The target is ADP-ribose pyrophosphatase YjhB, a NUDIX family protein from Micrococcales.

Target sequence: MTHAPDHPRLSGYAVVVHDGAVLLSGLTGDERWTLPGGGVDFGEHPADAAVREAREETGLEIALGDLLGIDSLVVVAGETGEQQHAVRVLYTATVVAGELAAEADGSTDRVAWHRLDGLDRLPLVELVRTALSLAGHDVPADREGVVDAG

Starting binder sequence: DEDFDEDDVYYKSYYINKNGELLERSSDDKEPKKLDAFDFVLNVIEAFALLSPGYFTKREDLKKFFGGAFSEEQLDELAAELKAFLAAQ

A model of the two together, with the target as the first chain:
């Protein structure tokens, strides 16, 4: 199916913090780490997508807590003027079962607990810093700058 | 009409801070704006309904999506307000 670009891209993500560490998935072919999560399938709730994607990427079953927020981003490509719309739903979550296992063939290929107090030395997708800040955790800015730009 | 510049980036974030306040942060605003519960829910639903318009037809969907952000009484009120708003469209 190739006729998907006429609508926003909706994704669900989970912030799992335990004993001062956050659960992250490593992007395939990239040094950066991101939150467990991903695209919402047709007819699927964003909450269910977050749980499903976390299972796929981390091997863990999670229970969602409260909604942290929804990030709606429209980027206008500087060269073409075309708009790209992403809607990202963020939840807190806790682990309820399973054992860490990276997915064999997917958009992520690593999974680990990373200490919150060491995140300034870890290459992160910016979503991670945003979500942890919303969850009440201090995460120093890396080279992307602090997101009080808003 | 205003043209969008090629460098413009629009964003809006709807989030709940640790004090339980419902906030909107926007690329157009210097400071976050506090929203009441219905405005918060409506803005979230509008972004979501464009993608999946049937997801918020029942109170259970609001409870599942918004979880502990709202009390049962607030969920009842929001569901009623949302139903009235959607019927007026």
């Amino acid at each position: 199916m190739t006729h998907a670009p006429d609508h926003p891209r909706l994704s669900g993500y989970a912030v799992v913090v335990h004993d001062g560490a956050v659960l992250l998935s490593g992007l395939t072919g990239d040094e950066r780490w991101t939150l467990p999560g991903g695209g919402v399938d047709f007819g699927e709730h964003p909450a269910d997508a977050a749980v499903r994607e976390a299972r796929e990427e981390t091997g863990l079953e999670i229970a969602l807590g409260d909604l942290l927020g929804i990030d709606s981003l429209v980027v206008v490509a500087g060269e073409t003027g075309e708009q790209q719309h992403a809607v990202r739903v963020l939840y807190t979550a806790t682990v309820v079962a399973g054992e860490l296992a990276a997915e064999a063939d997917g958009s992520t290929d690593r999974v680990a607990w990373h200490r919150l107090d060491g995140l300034d030395r870890l290459p992160l997708v910016e979503l991670v810093r945003t979500a942890l800040s919303l969850a009440g955790h201090d995460v120093p800015a890396d080279r992307e700058g602090v997101v009080d730009a808003g | 009409d205003e043209d969008f510049d090629e460098d413009d980036v629009y964003y809006k974030s709807y989030y709940i801070n640790k004090n339980g306040e419902l906030l909107e942060r926007s690329s157009d605003d210097k400071e976050p704006k506090k929203l009441d519960a219905f405005d918060f829910v409506l803005n979230v639903i509008e972004a979501f309904a464009l993608l999946s318009p049937g997801y918020f037809t029942k109170r259970e969907d609001l409870k599942k999506f918004f979880g502990g952000a709202f009390s049962e009484e607030q969920l009842d009120e929001l569901a009623a307000e949302l139903k009235a708003f959607l019927a007026a469209q």

All structures and binding effects described here are predicted by computation, not measured in a laboratory.

The first step is K12E+R25K+F65V. On the binder's first strand, K12 pairs its backbone with target S72, while R25, on the second, only grazes target V147 and D148. Helical F65 rests against target H45, P46, I70 and V89, and its backbone hydrogen-bonds to Y91. This variant's predicted binding is weaker than that of the starting design, which remains the running best. No reliable placement emerges, so the charge reversal at 12 and the lost bulk at 65 are both only suspects.

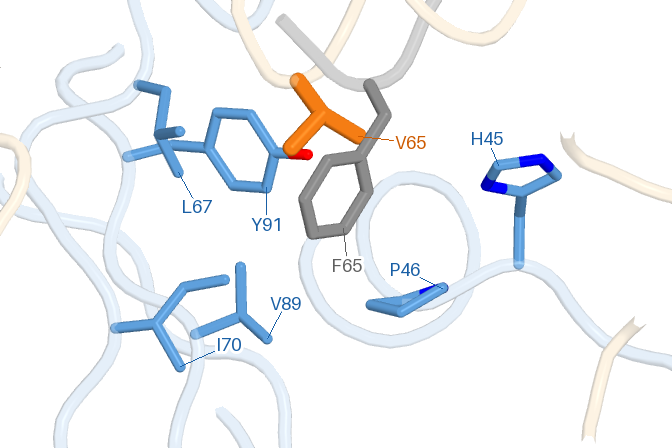
F65V, with the variant laid onto the earlier pose near target H45, P46, I70 and V89, shows the old side chain in gray, the new in orange and target residues in blue. In every panel, a dashed line is a polar contact in that particular model; a bond that most other predictions lack is treated as absent in the text.

Next is E6D+Y14F+L51V. Binder loop residue E6 has no stable partner, Y14 pairs its backbone with target I70, and L51, in the first helix, leans on target L10. Checked in silico, the set looks like a wash and is not kept. The binder moves, F14 keeps the pairing, and V51 reaches target P8 as well as L10. Binder Y55 gains a hydrogen bond to target H45, while F65 leaves target P46. The hydroxyl at 14 seems dispensable, plausibly because the contact runs through the backbone.

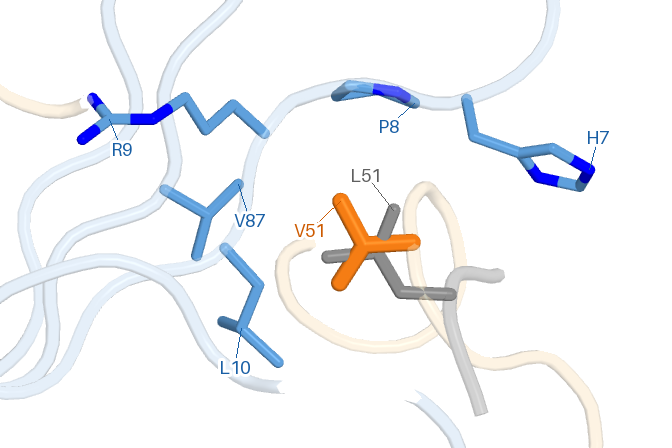
L51V is shown with target P8, L10 and V87.

G67I changes a binder loop glycine that only brushes target D66. The variant is predicted to bind the target better and becomes the running best. I67 nestles against target L64, G65, D66 and Y91 and forms a backbone hydrogen bond with L67. The binder resettles, bringing its D8 against target V76. A branched hydrophobic side chain probably covers surface that glycine leaves bare, and may also steady the loop for backbone pairing.

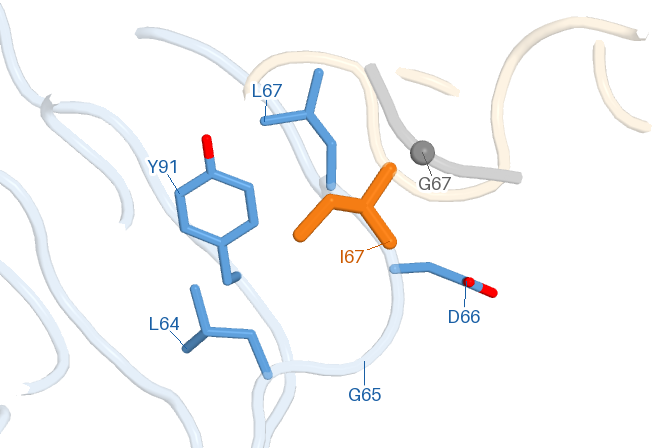
G67I is shown with target L64, G65, D66, L67 and Y91.

V9I lengthens a side chain on the binder's first strand that sits against target V75. Predicted binding is on par with the running best, so valine stays. The binder adjusts and I9 meets target L73 instead, apparently trading one hydrophobic contact for a similar one.

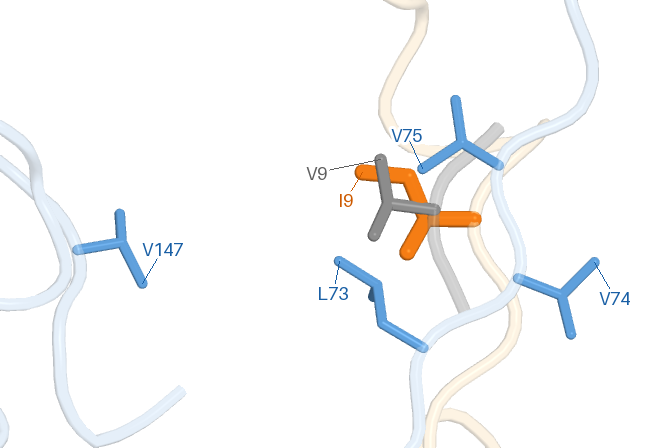
V9I is shown with target L73, V74 and V75.

I67F puts an aromatic ring where the binder's isoleucine touches target L64, G65, D66 and Y91. In silico this looks like a large downgrade, and it is dropped. F67 keeps the backbone bond to target L67 but otherwise lies only against G65, and as the binder moves, its D8 loses target V76. The site seems to select for shape as well as hydrophobicity, with a flat ring fitting poorly between target L64 and Y91.

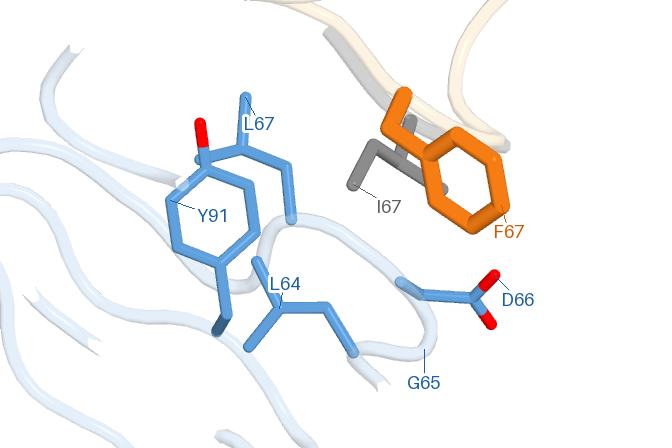
I67F is shown with target L64, G65, D66 and Y91.

The next step is Y10E+K33E+I67G. Binder Y10 pairs its backbone with target V74, K33 lies in a loop without a regular partner, and I67 occupies the target's L64 and Y91 patch. The variant is predicted to bind far worse and is discarded. It has no dependable pose. Undoing the earlier gain at 67 is a likely contributor, although glutamate at 10 could also weaken the strand.

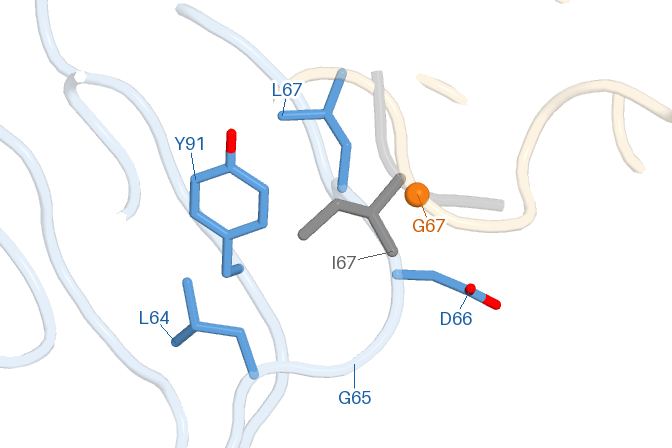
I67G is shown with target L64, D66, L67 and Y91.

In D5L+S13K+I67F, binder D5 only skims target V76, S13 hydrogen-bonds to target D71 from the first strand, and I67 again starts against target L64 and Y91. Computed binding is far weaker than that of the running best, which stands. The model cannot place this variant with confidence. I67F alone already causes a large predicted loss, so little can be concluded about the other edits, including whether lysine suits the neighbourhood of target D71.

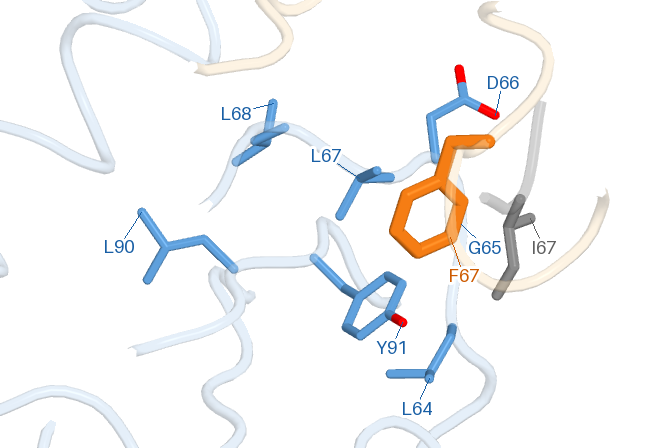
I67F is shown with the variant laid onto the earlier pose, near target L64, L67 and Y91.

F4W+I16T+F48Y alters several hydrophobic binder residues. F4, in the N-terminal loop, touches target V75; I16 pairs its backbone with target L68; and F48, in the first helix, lies against target L10 and V87. The computed result is a large downgrade, and none is kept. In a shifted pose, W4 moves to target V74, and T16 keeps its pairing and adds a hydrogen bond to the backbone of target L67. Y48 loses target V87, and binder D8 loses target V76. A hydroxyl may be unwelcome in the nonpolar site around 48, but this step cannot separate the edits.

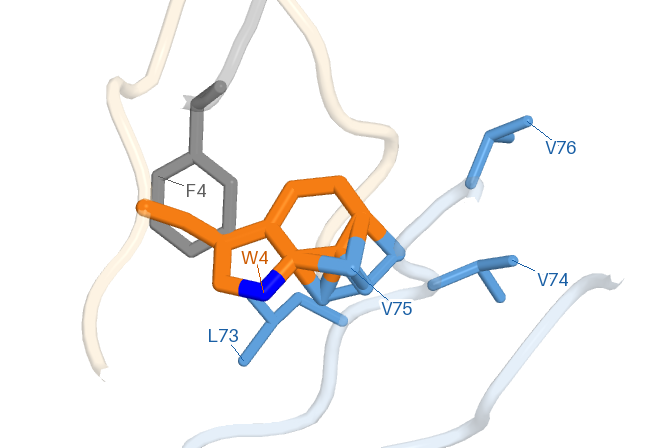
F4W is shown with the old binder laid onto the new pose, beside target V74 and V75.

L51V now comes alone, shortening the binder leucine that contacts target L10. The variant is predicted to bind about as well, and leucine stays. V51 again touches target P8 and L10, and binder F65 picks up target L67. Either aliphatic side chain appears sufficient to cover this spot.

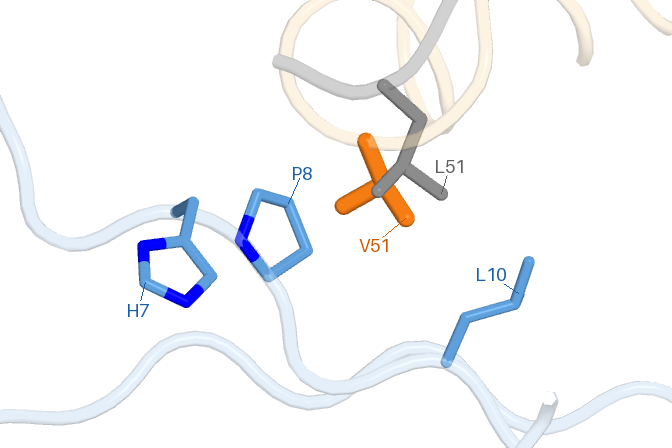
L51V is shown with target H7, P8 and L10.

E2I+D8V+I16P follows. In the binder's N-terminal loop, E2 hydrogen-bonds to target Q84 and D8 touches target V76, while I16 pairs its backbone with target L68. Predicted binding is stronger, and all three edits enter the running best. The new side chains explain little: I2 has no settled contact, V8 grazes target V74 and V75, and P16, lacking an amide hydrogen, loses the pairing. Binder F4 also leaves target V75. As the binder repositions, however, its D7 and V9 form backbone hydrogen bonds with target V76 and V74 respectively. Extending the strand pairing at this end may outweigh the loss at the other.

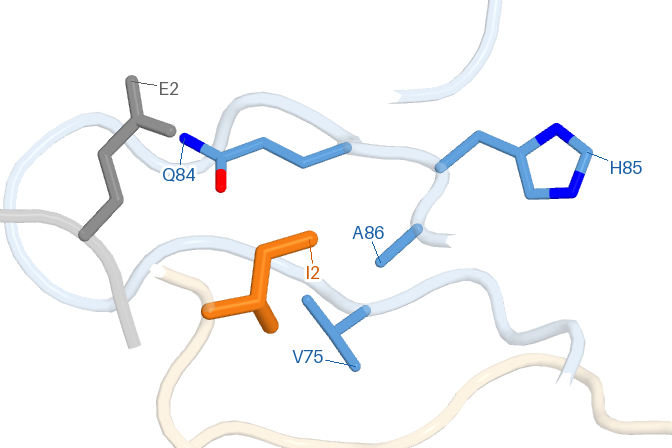
E2I is shown with the old binder laid onto the new pose, near target V75, Q84 and A86.

F65I replaces the ring in the binder's second helix that contacts target H45, P46, I70 and V89. Checked in silico, it looks like an upgrade and is carried forward. I65 retains only target H45 and the backbone bond to Y91. In the adjusted pose, binder F56 settles against target H45, binder D61 exchanges a backbone bond to that histidine for a side-chain one, and binder Y55 lets go of target E44 and P46. The smaller residue may let its neighbours fit better around the histidine, though the contacts do not clearly explain the gain. It also makes lost bulk alone a doubtful explanation for the first step.

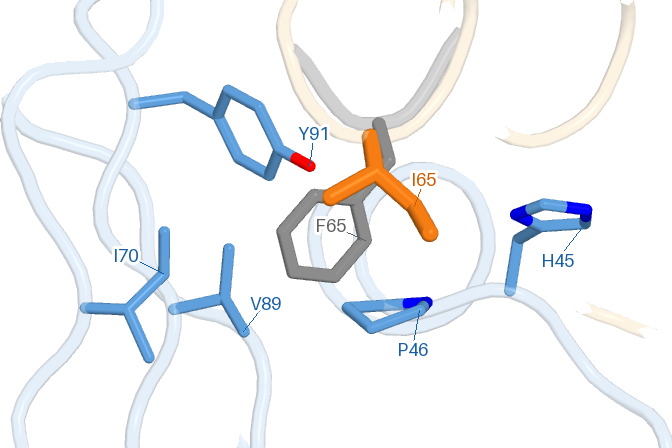
F65I is shown with target H45, P46, I70, V89 and Y91.

D5E lengthens an acidic binder loop residue that now has no persistent target contact. The variant is expected to bind about as well and is not adopted. E5 finds no partner either, which probably explains the indifference, and binder K64 slips off target A47 at no evident cost.

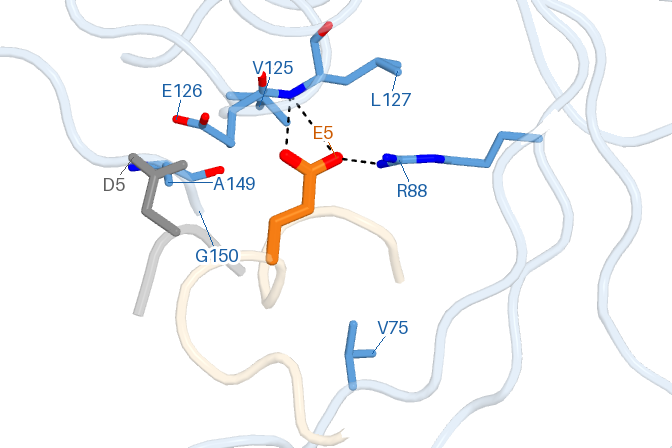
D5E is shown with the old binder laid onto the new pose, near target R88, V125 and E126.

The next step is V9I+L23Q+L51Q. Binder V9 meets target V74 through both backbone and side chain, L23 sits on the second strand without a lasting target contact, and L51 covers target P8 and L10. Modelled binding is far weaker, leaving the running best unchanged. No trustworthy pose results. V9I was tolerated on an earlier design, so suspicion leans toward the glutamines: Q51 brings a polar group to a hydrophobic patch, and Q23 might disturb the binder's own fold.

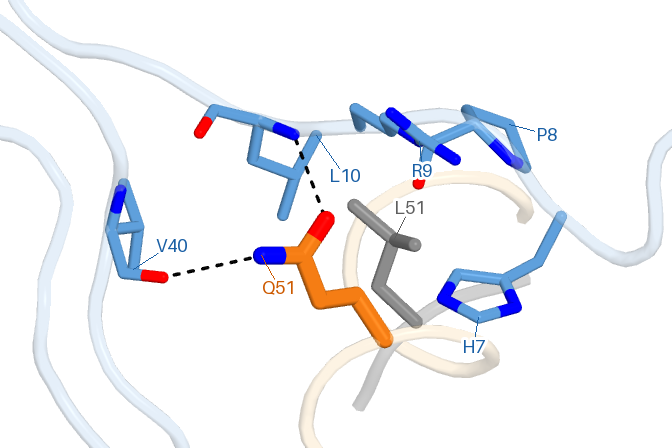
L51Q is shown with target P8, R9 and L10.

I67G by itself removes the binder side chain lying against target L64, D66 and Y91. In silico this is a large downgrade, so isoleucine stays. G67 holds no consistent contact, even through its backbone, and binder F48 loses target V87. Isoleucine therefore seems to anchor the loop and help seat other parts of the binder. This edit could also be enough to account for the Y10E+K33E+I67G result.

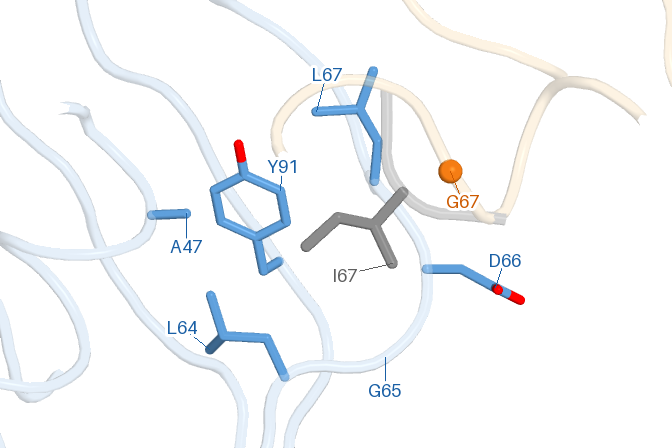
I67G is shown with target L64, D66, L67 and Y91.

R25H changes a residue on the binder's second strand that has no steady hold on the target. The variant is predicted to bind about equally well and is set aside. H25 is just as uninvolved, suggesting that the position lies outside the working interface. Binder E6 gains contact with target V76 and A77 without apparent benefit.

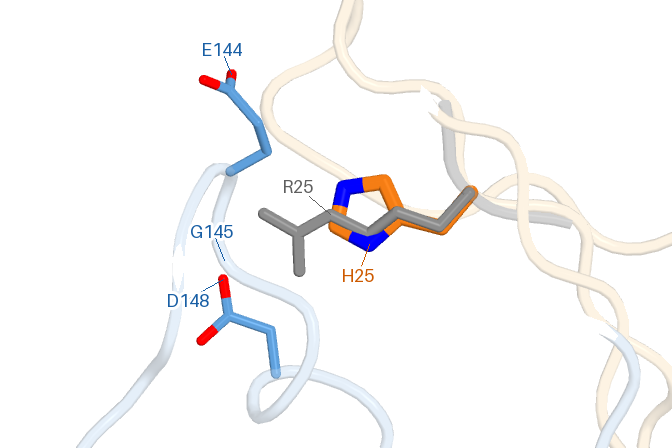
R25H is shown with target E144, G145 and D148.

In D7N+V44L+F66G, binder D7 pairs its backbone with target V76, V44 in the first helix rests on target I70, and loop residue F66 lightly touches target L67 and I70. Predicted binding is far weaker than that of the running best, and the set is rejected. With no credible pose, the cause is uncertain. Leucine could crowd target I70, or glycine could loosen the loop leading into binder I67.

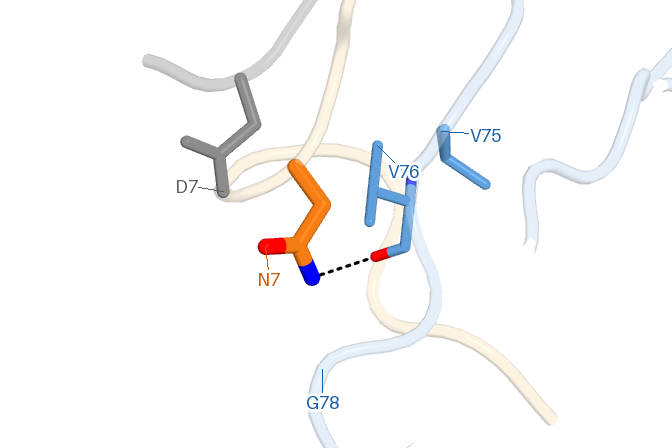
D7N is shown with target V75, V76 and G78.

F4D+D5P+K12R involves binder F4, which is back against target V75, D5, which has no stable partner, and K12, whose backbone pairs with target S72. Checked in silico, the set looks like an upgrade and becomes the running best. D4 only brushes target R32, P5 rests on target E126, and R12 preserves the pairing. The binder moves so that its D1 forms a salt bridge with target R32, its V8 meets target L73 and its L51 meets target V87, while its K64 and I67 lose target A47 and D66 respectively. A stiffer, still acidic N-terminal loop may suit the surface near that arginine, though no single edit can take the credit.

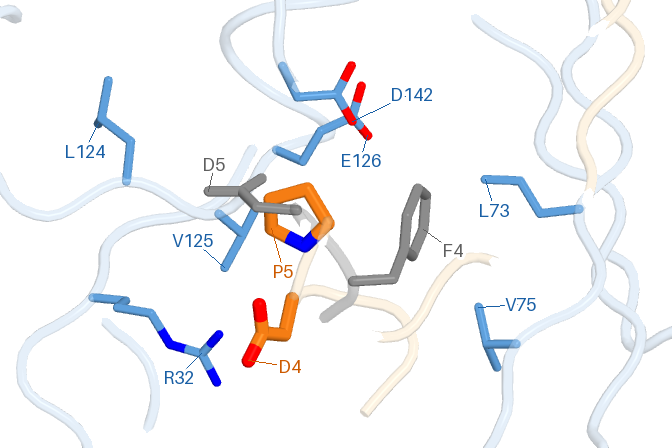
F4D and D5P are shown with target R32, V75, V125 and E126.

The best design overall carries E2I+F4D+D5P+D8V+K12R+I16P+F65I+G67I. It is predicted to bind far better than the starting design, with a confidently modelled interface.

Final binder sequence: DIDDPEDVVYYRSYYPNKNGELLERSSDDKEPKKLDAFDFVLNVIEAFALLSPGYFTKREDLKKIFIGAFSEEQLDELAAELKAFLAAQ

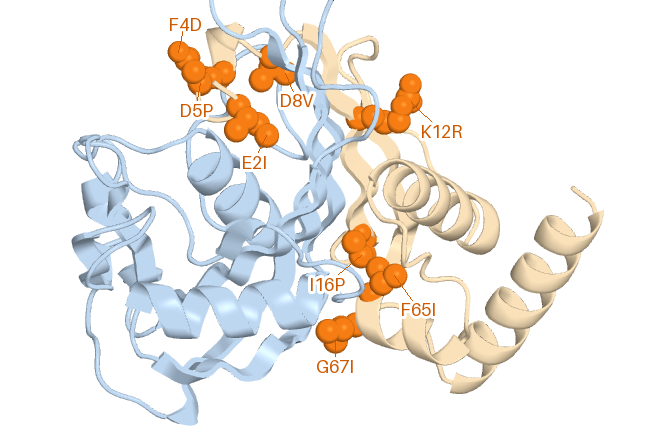
The final complex shows the target in pale blue, the binder in pale orange and the side chains that differ from the start as orange spheres.

The predictions favor a binder that lays a strand along target I70 to V76, with backbone hydrogen bonds from binder positions 7, 9, 10, 12 and 14. Conservative changes at 9, 12 and 14 appear compatible with this pairing. Alongside it, binder S13 hydrogen-bonds to target D71, and hydrophobic side chains cover the target's surface: binder V8 and Y11 on L73, Y15 on L134, and I2, in the final model, on V75, A86 and R88. An acidic N-terminus reaches target R32.

The clearest side-chain preference is for isoleucine at binder 67, against target L64 and Y91, where both glycine and phenylalanine bring large predicted losses. Isoleucine is also favored over phenylalanine at binder 65, joining F56, D61 and K64 around target H45, with K64 salt-bridged to target D48. The binder's first helix supplies nonpolar cover: V44 on target I70, F48 on target L10, P46, V87 and V89, and leucine or valine at 51 on target P8 and L10.

The predictions argue more tentatively against added polarity at binder 48 or 51, glutamate at 10 or 12, leucine at 44 and glycine at 66, since these appear only in combined steps. The conservative swaps D5E and R25H, at positions without steady contact, offer no predicted gain.